The target was a DUF192 domain-containing protein from Vogesella, possibly a single domain of it: MLPILFALISATLYADTVASAPAAAMPSCSVRFDNGRTLTAVPLAASDEARSRGLSQREDVSSGMWFAFEQPQLLRFWMRDTWRPLSIGFIDAQGELFQIVDMTPMSLDVHQSSRPGVAALELPQGGFAALGVTPGQRVLLQDCHQVPDN

The starting design was a minibinder of 78 residues: FYVNLLDGAFFEELFRYLLERYPGSAELHRLQREYRAAARRNIAPARRDPRRRAAWSRISLRLLDRTQAAIRRLERAE

Backbone model:
């Protein structure tokens, strides 16, 4: 307890390592596709901070990440400081996964959704193909719960 | 991860990152100044008015496109 608090206080002046902290306190959900496949324990990024951190600065991205938005909007994603290859799936207000884009590690290219979305799912590149998931399939988020740290 | 073009933080962090890597780029300095001028006029109104939000989205998208083109030119010169 005390060493963790001491390290946080001591590092505040030059703390560039705080950004590398994982989203360990994020809720976790299941993602179900209409082809019958399910991903479990997918982190849910619903705050501005969590969405802007994403899966950056991680070697293990196998869980993927679900990004949730309150209003439909054109969604934009990039791979700054993201070390592993990812794909992004964009999801509209009707639950249709309508677009899948492969994204190159560390690239500053911005990938924009072709129409308004309310969610996006990042997976390791090749992950959608391994699940047999293509644009046009329906997807829903279910069984969300806080991942306890105690 | 997600790019929030309507929030001032994304572009400020982007230009901080780029100018640390390419400190001599007159084009990036000019783009940063253009962004800051446009953001001062548009971010607050865009939060409250859908027409102003749409206008700001178009302006910020054009600035992003130009910045990405500049990045590609700088990366090729490496």
């Amino acid at each position: 307890m005390l060493p963790i608090l001491f390290a946080l206080i001591s590092a505040t002046l030059y703390a560039d390592t705080v950004a590398s902290a994982p989203a360990a306190a994020m809720p976790s959900c299941s993602v179900r596709f209409d082809n019958g496949r399910t991903l479990t324990a997918v982190p849910l990024a619903a705050s501005d901070e969590a969405r802007s951190r994403g899966l950056s600065q991680r070697e293990d991205v196998s869980s993927g990440m679900w990004f949730a938005f309150e209003q439909p909007q054109l969604l934009r994603f990039w791979m700054r400081d993201t070390w592993r290859p990812l794909s992004i799936g964009f999801i509209d207000a009707q639950g249709e996964l309508f677009q899948i884009v492969d994204m190159t590690p560390m690239s500053l290219d911005v990938h924009q959704s072709s129409r308004p979305g309310v969610a996006a799912l990042e997976l390791p590149q090749g992950g959608f193909a391994a699940l047999g998931v293509t644009p046009g399939q329906r997807v829903l988020l279910q069984d969300c719960h806080q991942v306890p740290d105690n | 991860f997600y790019v929030n073009l309507l929030d001032g933080a994304f572009f400020e962090e982007l230009f901080r990152y780029l100018l640390e890597r390419y400190p001599g780029s007159a084009e990036l300095h000019r783009l940063q100044r253009e962004y800051r001028a446009a953001a001062r006029r548009n971010i607050a109104p865009a939060r409250r008015d859908p027409r102003r939000r749409a206008a700001w989205s178009r302006i910020s998208l054009r600035l992003l496109d130009r910045t990405q083109a500049a990045i590609r030119r700088l990366e090729r010169a490496e």

The site on the target consisted mostly of loops, chiefly R76 to T82 and S107 to Q112, with a helical piece at R51 to R53. The binder's N-terminal F1, Y2 and V3 made backbone-to-backbone hydrogen bonds with target W78, R51 and R76, respectively, and its L5 rested on R76. From binder helix 1, F10 and L14 lay against target W78, and Y17 against L108. From helix 3, L64, Q68 and R72 met the target's L108 to V110 stretch.

All structures and outcomes here were computed, with each verdict coming from a model's assessment of the predicted interface and none from an experiment. Every swap was made in the binder, and each mutant was compared with the baseline, meaning the best design up to that point.

R72V decreased predicted affinity relative to the starting design. In helix 3, R72 had formed a salt bridge with target D109, and with valine there the binder could not be placed with confidence. Valine is short, uncharged and a poor helix former, so the loss of a long, positive side chain near D109 was a plausible cause.

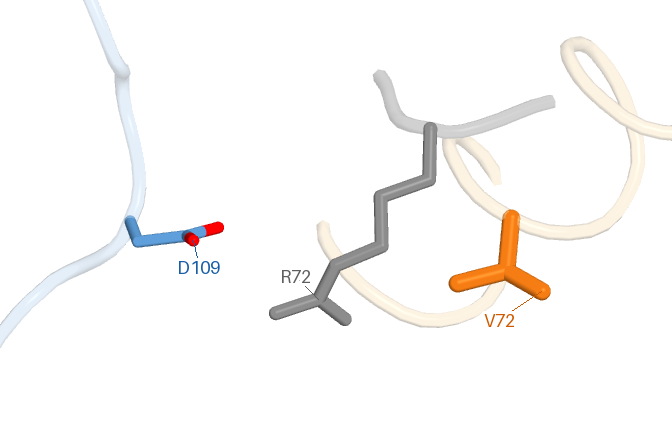
The R72V swap is shown near target D109, with the old side chain in gray, the new one in orange and the target in blue. Here and below, any dashes link polar atoms that lie close in one sampled model; only those that persist from model to model count as bonds in the text.

L18W, in helix 1, was predicted to be deleterious. The leucine had only grazed target L108, and the mutant gave no reliable complex to inspect. So light a contact explained little, although the much larger indole ring may not have fitted the available space.

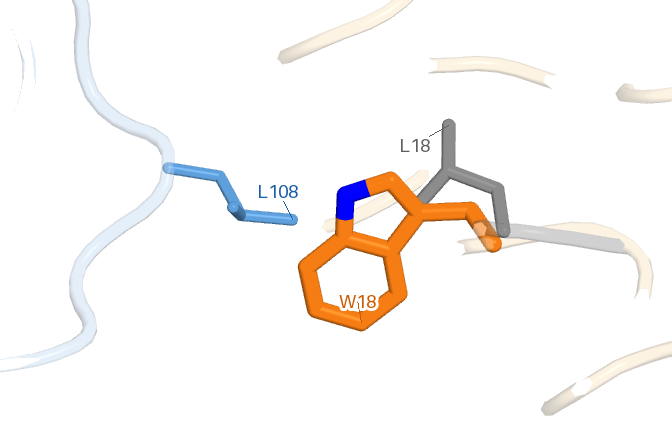
L18W is shown beside target L108, with the mutant laid onto the baseline's pose.

The F1W mutant came out behind in the prediction. At the tip of the N-terminal loop, F1 had nestled among target S52, R53, S56, W78 and R80. The model could not settle on a binding mode with tryptophan. Both side chains are aromatic, which suggested that size or shape was the difficulty in such a closely surrounded position.

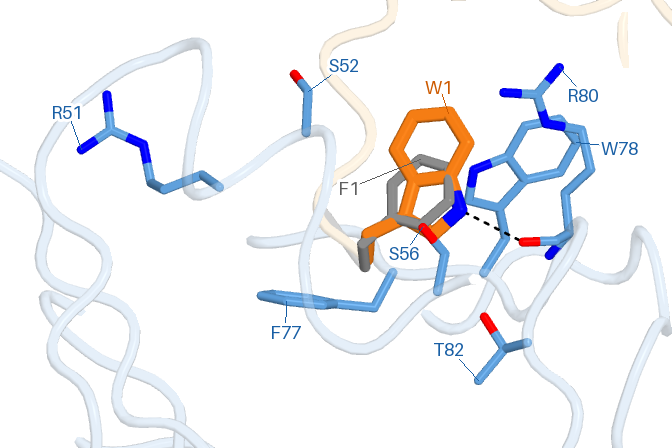
F1W is shown among target residues including S52, S56, W78 and R80.

With Q68D, predicted affinity fell. Q68 had reached from helix 3 to hydrogen-bond with the backbone of target L108 while resting against D109, and the mutant's placement was uncertain. Aspartate is shorter, lacks glutamine's amide donor and would bring a negative charge close to D109, any of which could have contributed.

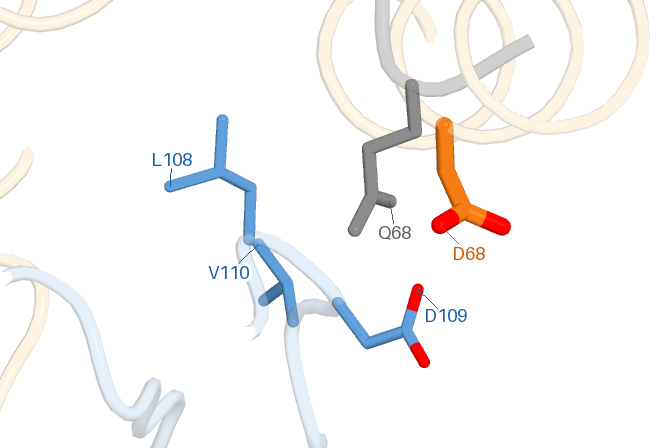
Q68D appears with target L108, D109 and V110.

Y17H was predicted to be neutral. In helix 1, the tyrosine had leaned on target L108, whereas the histidine lay against R80. Elsewhere, binder F10 gained contact with target V110, E13 with R80 and L14 with L108, while binder Q68 lost its hydrogen bond to the L108 backbone. These gains and losses may have roughly cancelled. The swap was not carried forward.

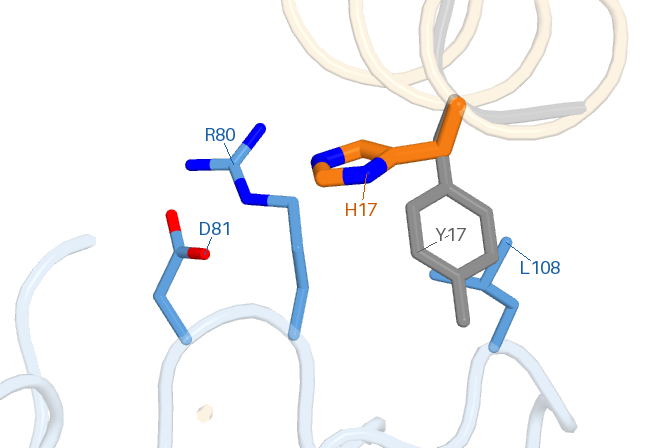
Y17H is shown with target R80, D81 and L108, with the old binder laid onto the new pose.

V3Y lowered predicted affinity. Besides its backbone hydrogen bond to target R76, V3 had fitted its small side chain against R76, F77 and W78. No dependable arrangement emerged for the mutant. Backbone pairing holds two chains close together, so a bulky ring may have been hard to accommodate without displacing the binder's loop.

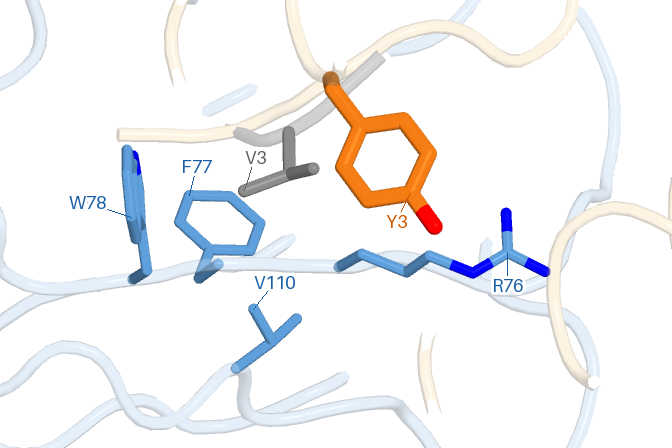
V3Y is drawn against target R76, F77, W78 and V110.

The prediction put F10Y behind the baseline. F10, in helix 1, had lain against target W78, and adding just a hydroxyl left the model unsure of the complex. A hydroxyl is costly to bury without a hydrogen-bonding partner, which offered one possible explanation in this largely nonpolar patch.

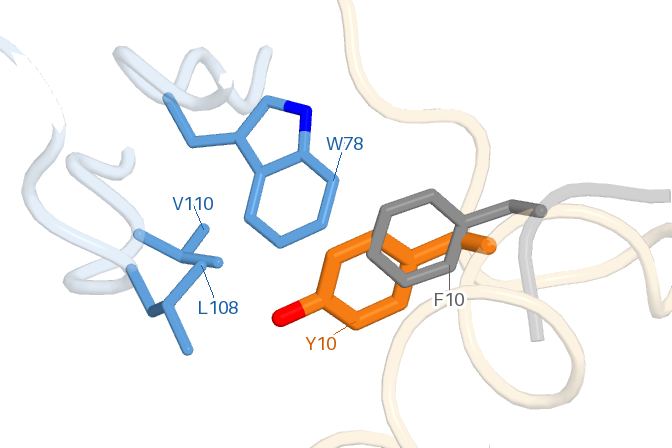
F10Y is shown with target W78, L108 and V110.

Y2H left predicted affinity about the same. Like tyrosine, histidine made the backbone hydrogen bond with target R51 and sat against R51, F69 and F77. It lacked the hydrogen bond to target Q73, suggesting that this bond was dispensable when another flat ring filled the position. The baseline kept Y2.

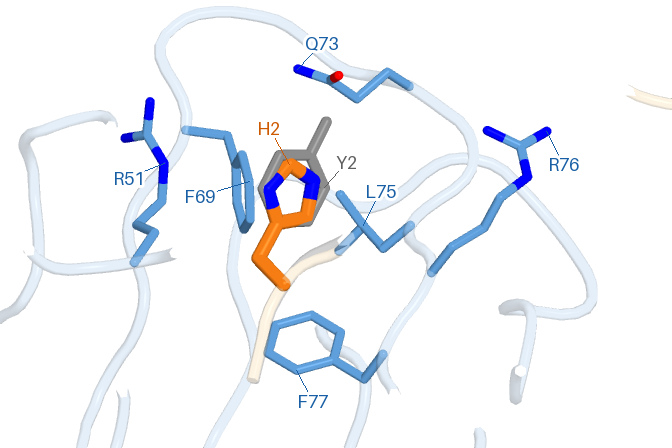
Y2H appears among target residues including R51, F69, Q73 and F77.

L61Y was deleterious in the prediction. In helix 3, L61 had been only marginally in touch with target R76 and Q112, and the tyrosine mutant could not be positioned reliably. Although tyrosine can form hydrogen bonds, its rigid ring may have been too bulky, or held the hydroxyl in an unhelpful place, for these polar neighbours.

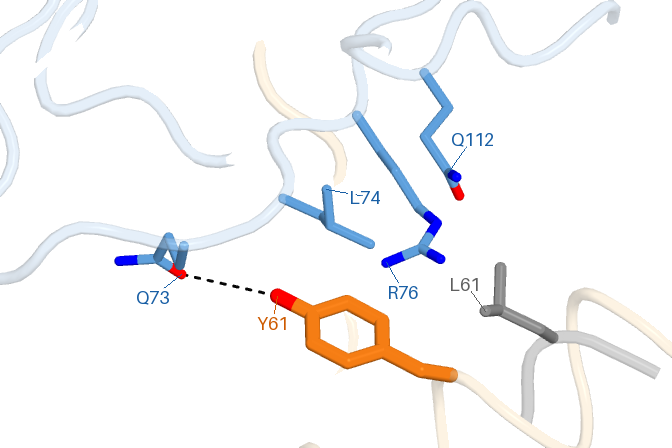
L61Y is shown near target Q73, L74, R76 and Q112.

Predicted affinity decreased with V3W. Valine's close fit against target R76, F77 and W78 gave way to an uncertain complex, as it had with tyrosine. The agreement between these two large aromatics strengthened the inference that position 3 had little spare room.

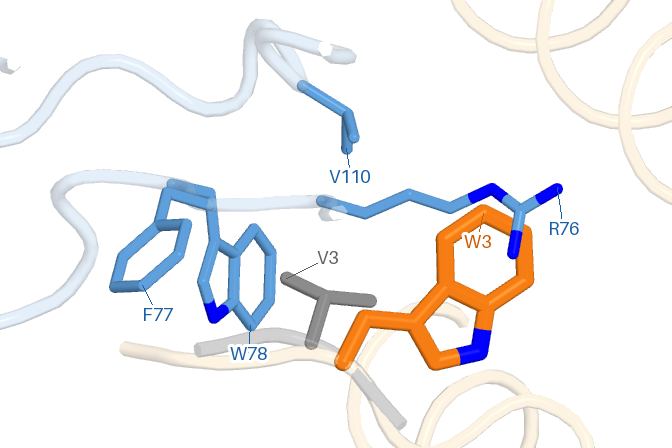
V3W is drawn beside target R76, F77, W78 and V110.

Y2V also came out behind in the prediction. Tyrosine had spread across target R51, F69 and F77 and hydrogen-bonded to Q73, while valine yielded no trustworthy model. Since histidine had managed without the Q73 bond, the likelier cause was the exchange of a flat ring for a short, branched side chain.

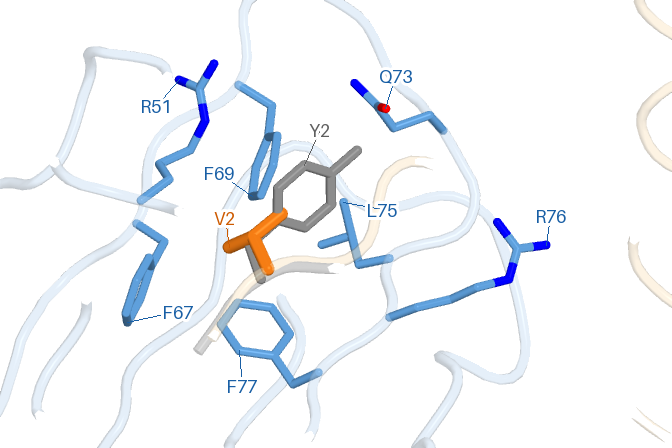
Y2V is shown with target residues including R51, F67, F69, Q73 and F77.

The L64R swap was predicted to be deleterious. L64 had given helix 3 a hydrophobic contact with target V110, and with arginine the binding mode was unresolved. A charged group is a poor partner for valine, and repulsion from nearby target R76 may have added to the cost. The starting design was still the baseline.

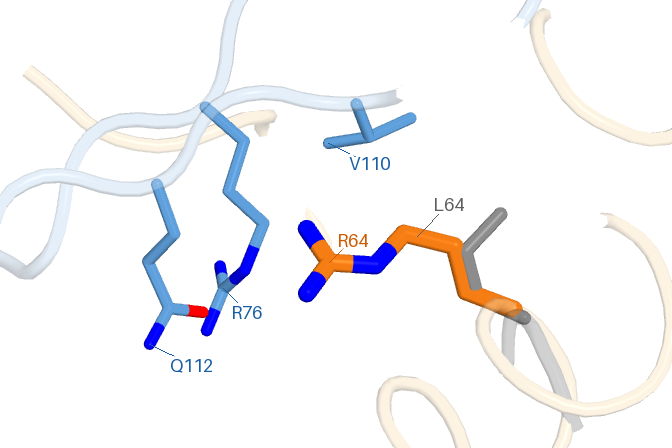
L64R is shown with target R76, V110 and Q112, with the mutant laid onto the baseline's pose.

I71F increased predicted affinity. The isoleucine in helix 3 had scarcely reached target L108, whereas phenylalanine settled against it. The longer, broader side chain probably covered more of that leucine's nonpolar surface. Unlike L18W, which had also enlarged a residue at the edge of L108, this swap produced a clear contact, and the mutant became the baseline.

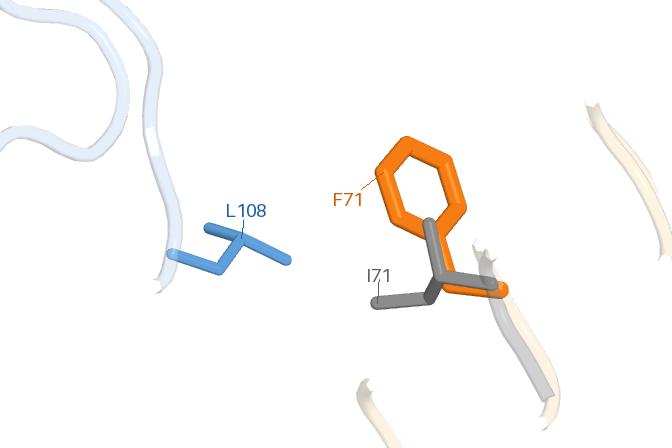
I71F is shown beside target L108, with the old binder laid onto the new pose.

Added to I71F, E75R brought a large increase in predicted affinity. E75, near the end of helix 3, had made no consistent contact with the target, but arginine formed a salt bridge with target D109. Reversing the charge thus gave an acidic target residue a complementary partner. Helix 1 gained contacts too: binder F10 met target V110, Y17 hydrogen-bonded to D81, and L18 closed against L108. Binder L61, meanwhile, lost its packing against target R76. The benefit may have reflected this wider adjustment as well as the salt bridge. The baseline became I71F+E75R.

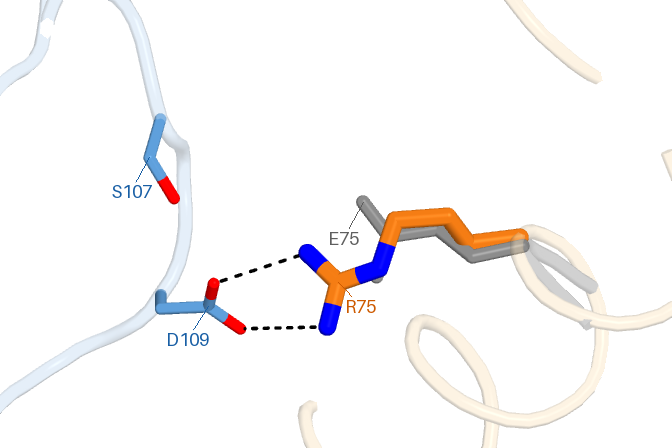
E75R is shown with target S107 and D109, with the old binder laid onto the new pose.

Against that baseline, Y2I came out far behind in the prediction. Isoleucine kept the backbone hydrogen bond to target R51 and still touched R51, F69 and F77, but lost the bond to Q73. Binder V3 and E13 gained contacts with target V110 and W78, respectively. These changes did not explain so large a drop, since histidine had lost the same bond without evident cost in the earlier baseline. Taken together, the swaps at position 2 suggested a preference for flat aromatic rings over side chains that branch at the beta carbon, as valine and isoleucine do.

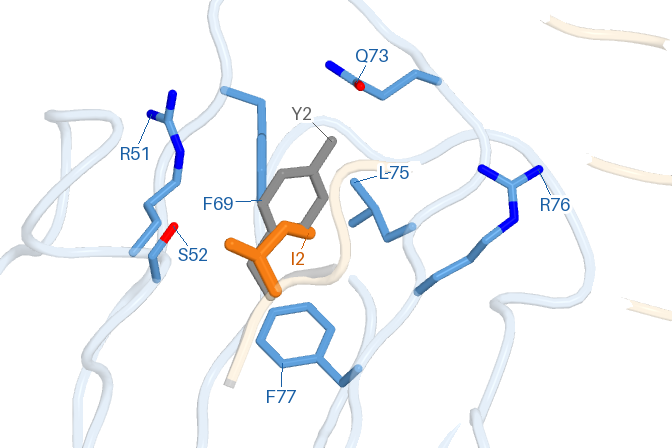
Y2I appears among target residues including R51, F69, Q73 and F77.

Q68F was predicted to be strongly deleterious. In this baseline, Q68 hydrogen-bonded to the backbone of target L108 and V110 and lay against D109 and V110. The model found no convincing placement for the mutant. Phenylalanine cannot reproduce those bonds, and alongside Q68D the result pointed to a need for glutamine's particular reach and its amide, which both donates and accepts hydrogen bonds.

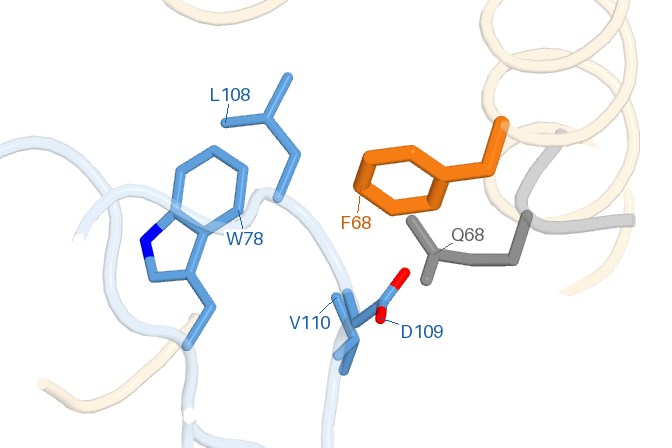
Q68F is drawn with target W78, L108, D109 and V110.

L61Q came out far ahead in the prediction. Where leucine had merely brushed target R76 and Q112, glutamine hydrogen-bonded to both. A slim, flexible polar side chain seemed to suit these neighbours in a way that neither leucine nor the rigid tyrosine had. The swap was kept, making the baseline L61Q+I71F+E75R.

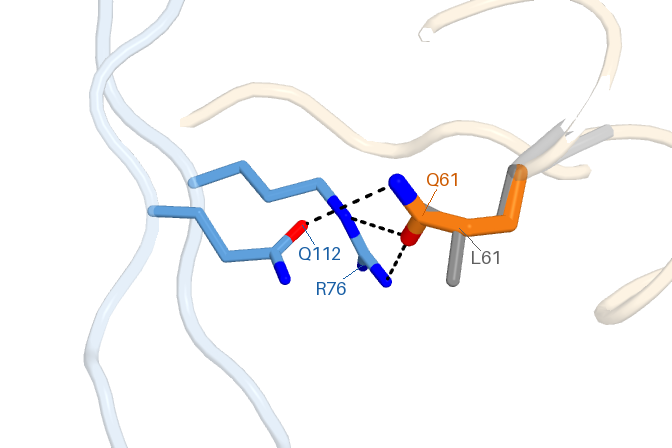
L61Q is shown with target R76 and Q112.

R72K made no appreciable difference to predicted affinity. By this stage R72 had only a glancing contact with target D109, and lysine behaved likewise. Binder R75 now supplied the salt bridge, which may have made position 72 less demanding. However, lysine also preserved the positive charge and much of the length that valine had removed, so the two explanations could not be separated. R72 stayed.

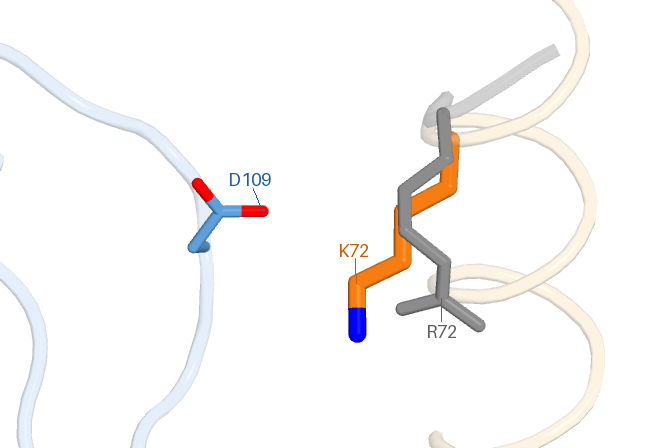
R72K is shown near target D109.

F1Q was neutral in the prediction. Glutamine retained the contacts with target S52, R53 and S56 and the backbone pairing with W78. It gave up the ring's packing against W78 and R80 and a backbone hydrogen bond to target E122, but formed hydrogen bonds to S56, W78 and R80. Binder E13 also came into contact with target W78. Polar bonds apparently made up for lost packing, consistent with tryptophan's trouble having been bulk. The baseline kept F1.

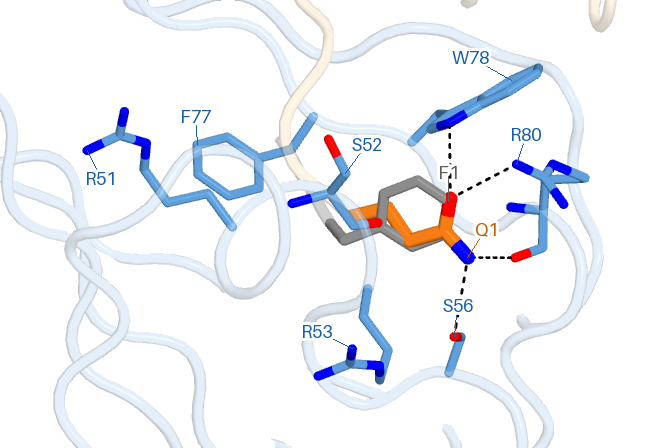
F1Q appears among target residues including S52, R53, S56, W78 and R80.

The best design overall was L61Q+I71F+E75R, which had a confidently modelled interface and ranked far ahead of the start in the prediction: FYVNLLDGAFFEELFRYLLERYPGSAELHRLQREYRAAARRNIAPARRDPRRRAAWSRISQRLLDRTQAAFRRLRRAE

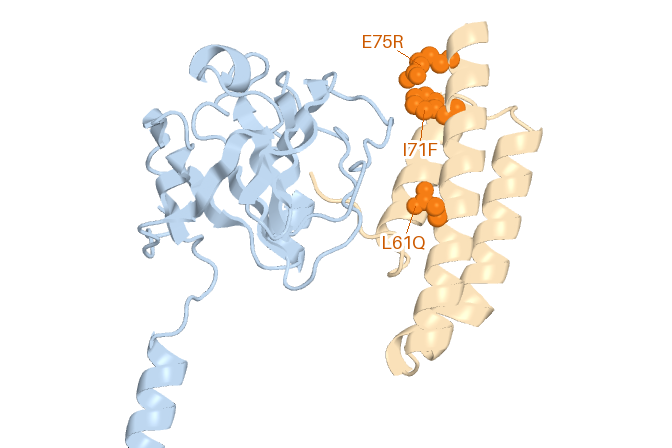
The whole final complex is shown with the target in pale blue, the binder in pale orange and the side chains of L61Q+I71F+E75R as orange spheres.

For this target, the predictions favored a binder whose N-terminal loop paired with the backbone of target W78, R51 and R76. Binder position 1 accepted phenylalanine or glutamine, position 2 did best with a flat ring such as tyrosine or histidine, and position 3 with the compact valine. In helix 1, binder F10 and L14 gave target W78 a nonpolar surface, although L14 was never varied, and position 17 tolerated histidine in place of tyrosine in the starting design.

Along helix 3, the favored side chains matched the chemistry of the target residues opposite them. Glutamine at 61 hydrogen-bonded to R76 and Q112, and glutamine at 68 to the backbone of L108 and V110. Leucine at 64 and phenylalanine at 71 covered the nonpolar V110 and L108. Arginine at 75 paired with the acidic D109, with either arginine or lysine nearby at 72.

The predictions disfavored larger aromatics at binder positions 1, 3, 18 and 61, beta-branched residues at 2, an added hydroxyl at 10, arginine at 64, aspartate or phenylalanine at 68, and valine at 72 while that position held the salt bridge. All the predicted gains came where a residue with little or no contact was replaced by one suited to the target surface beside it.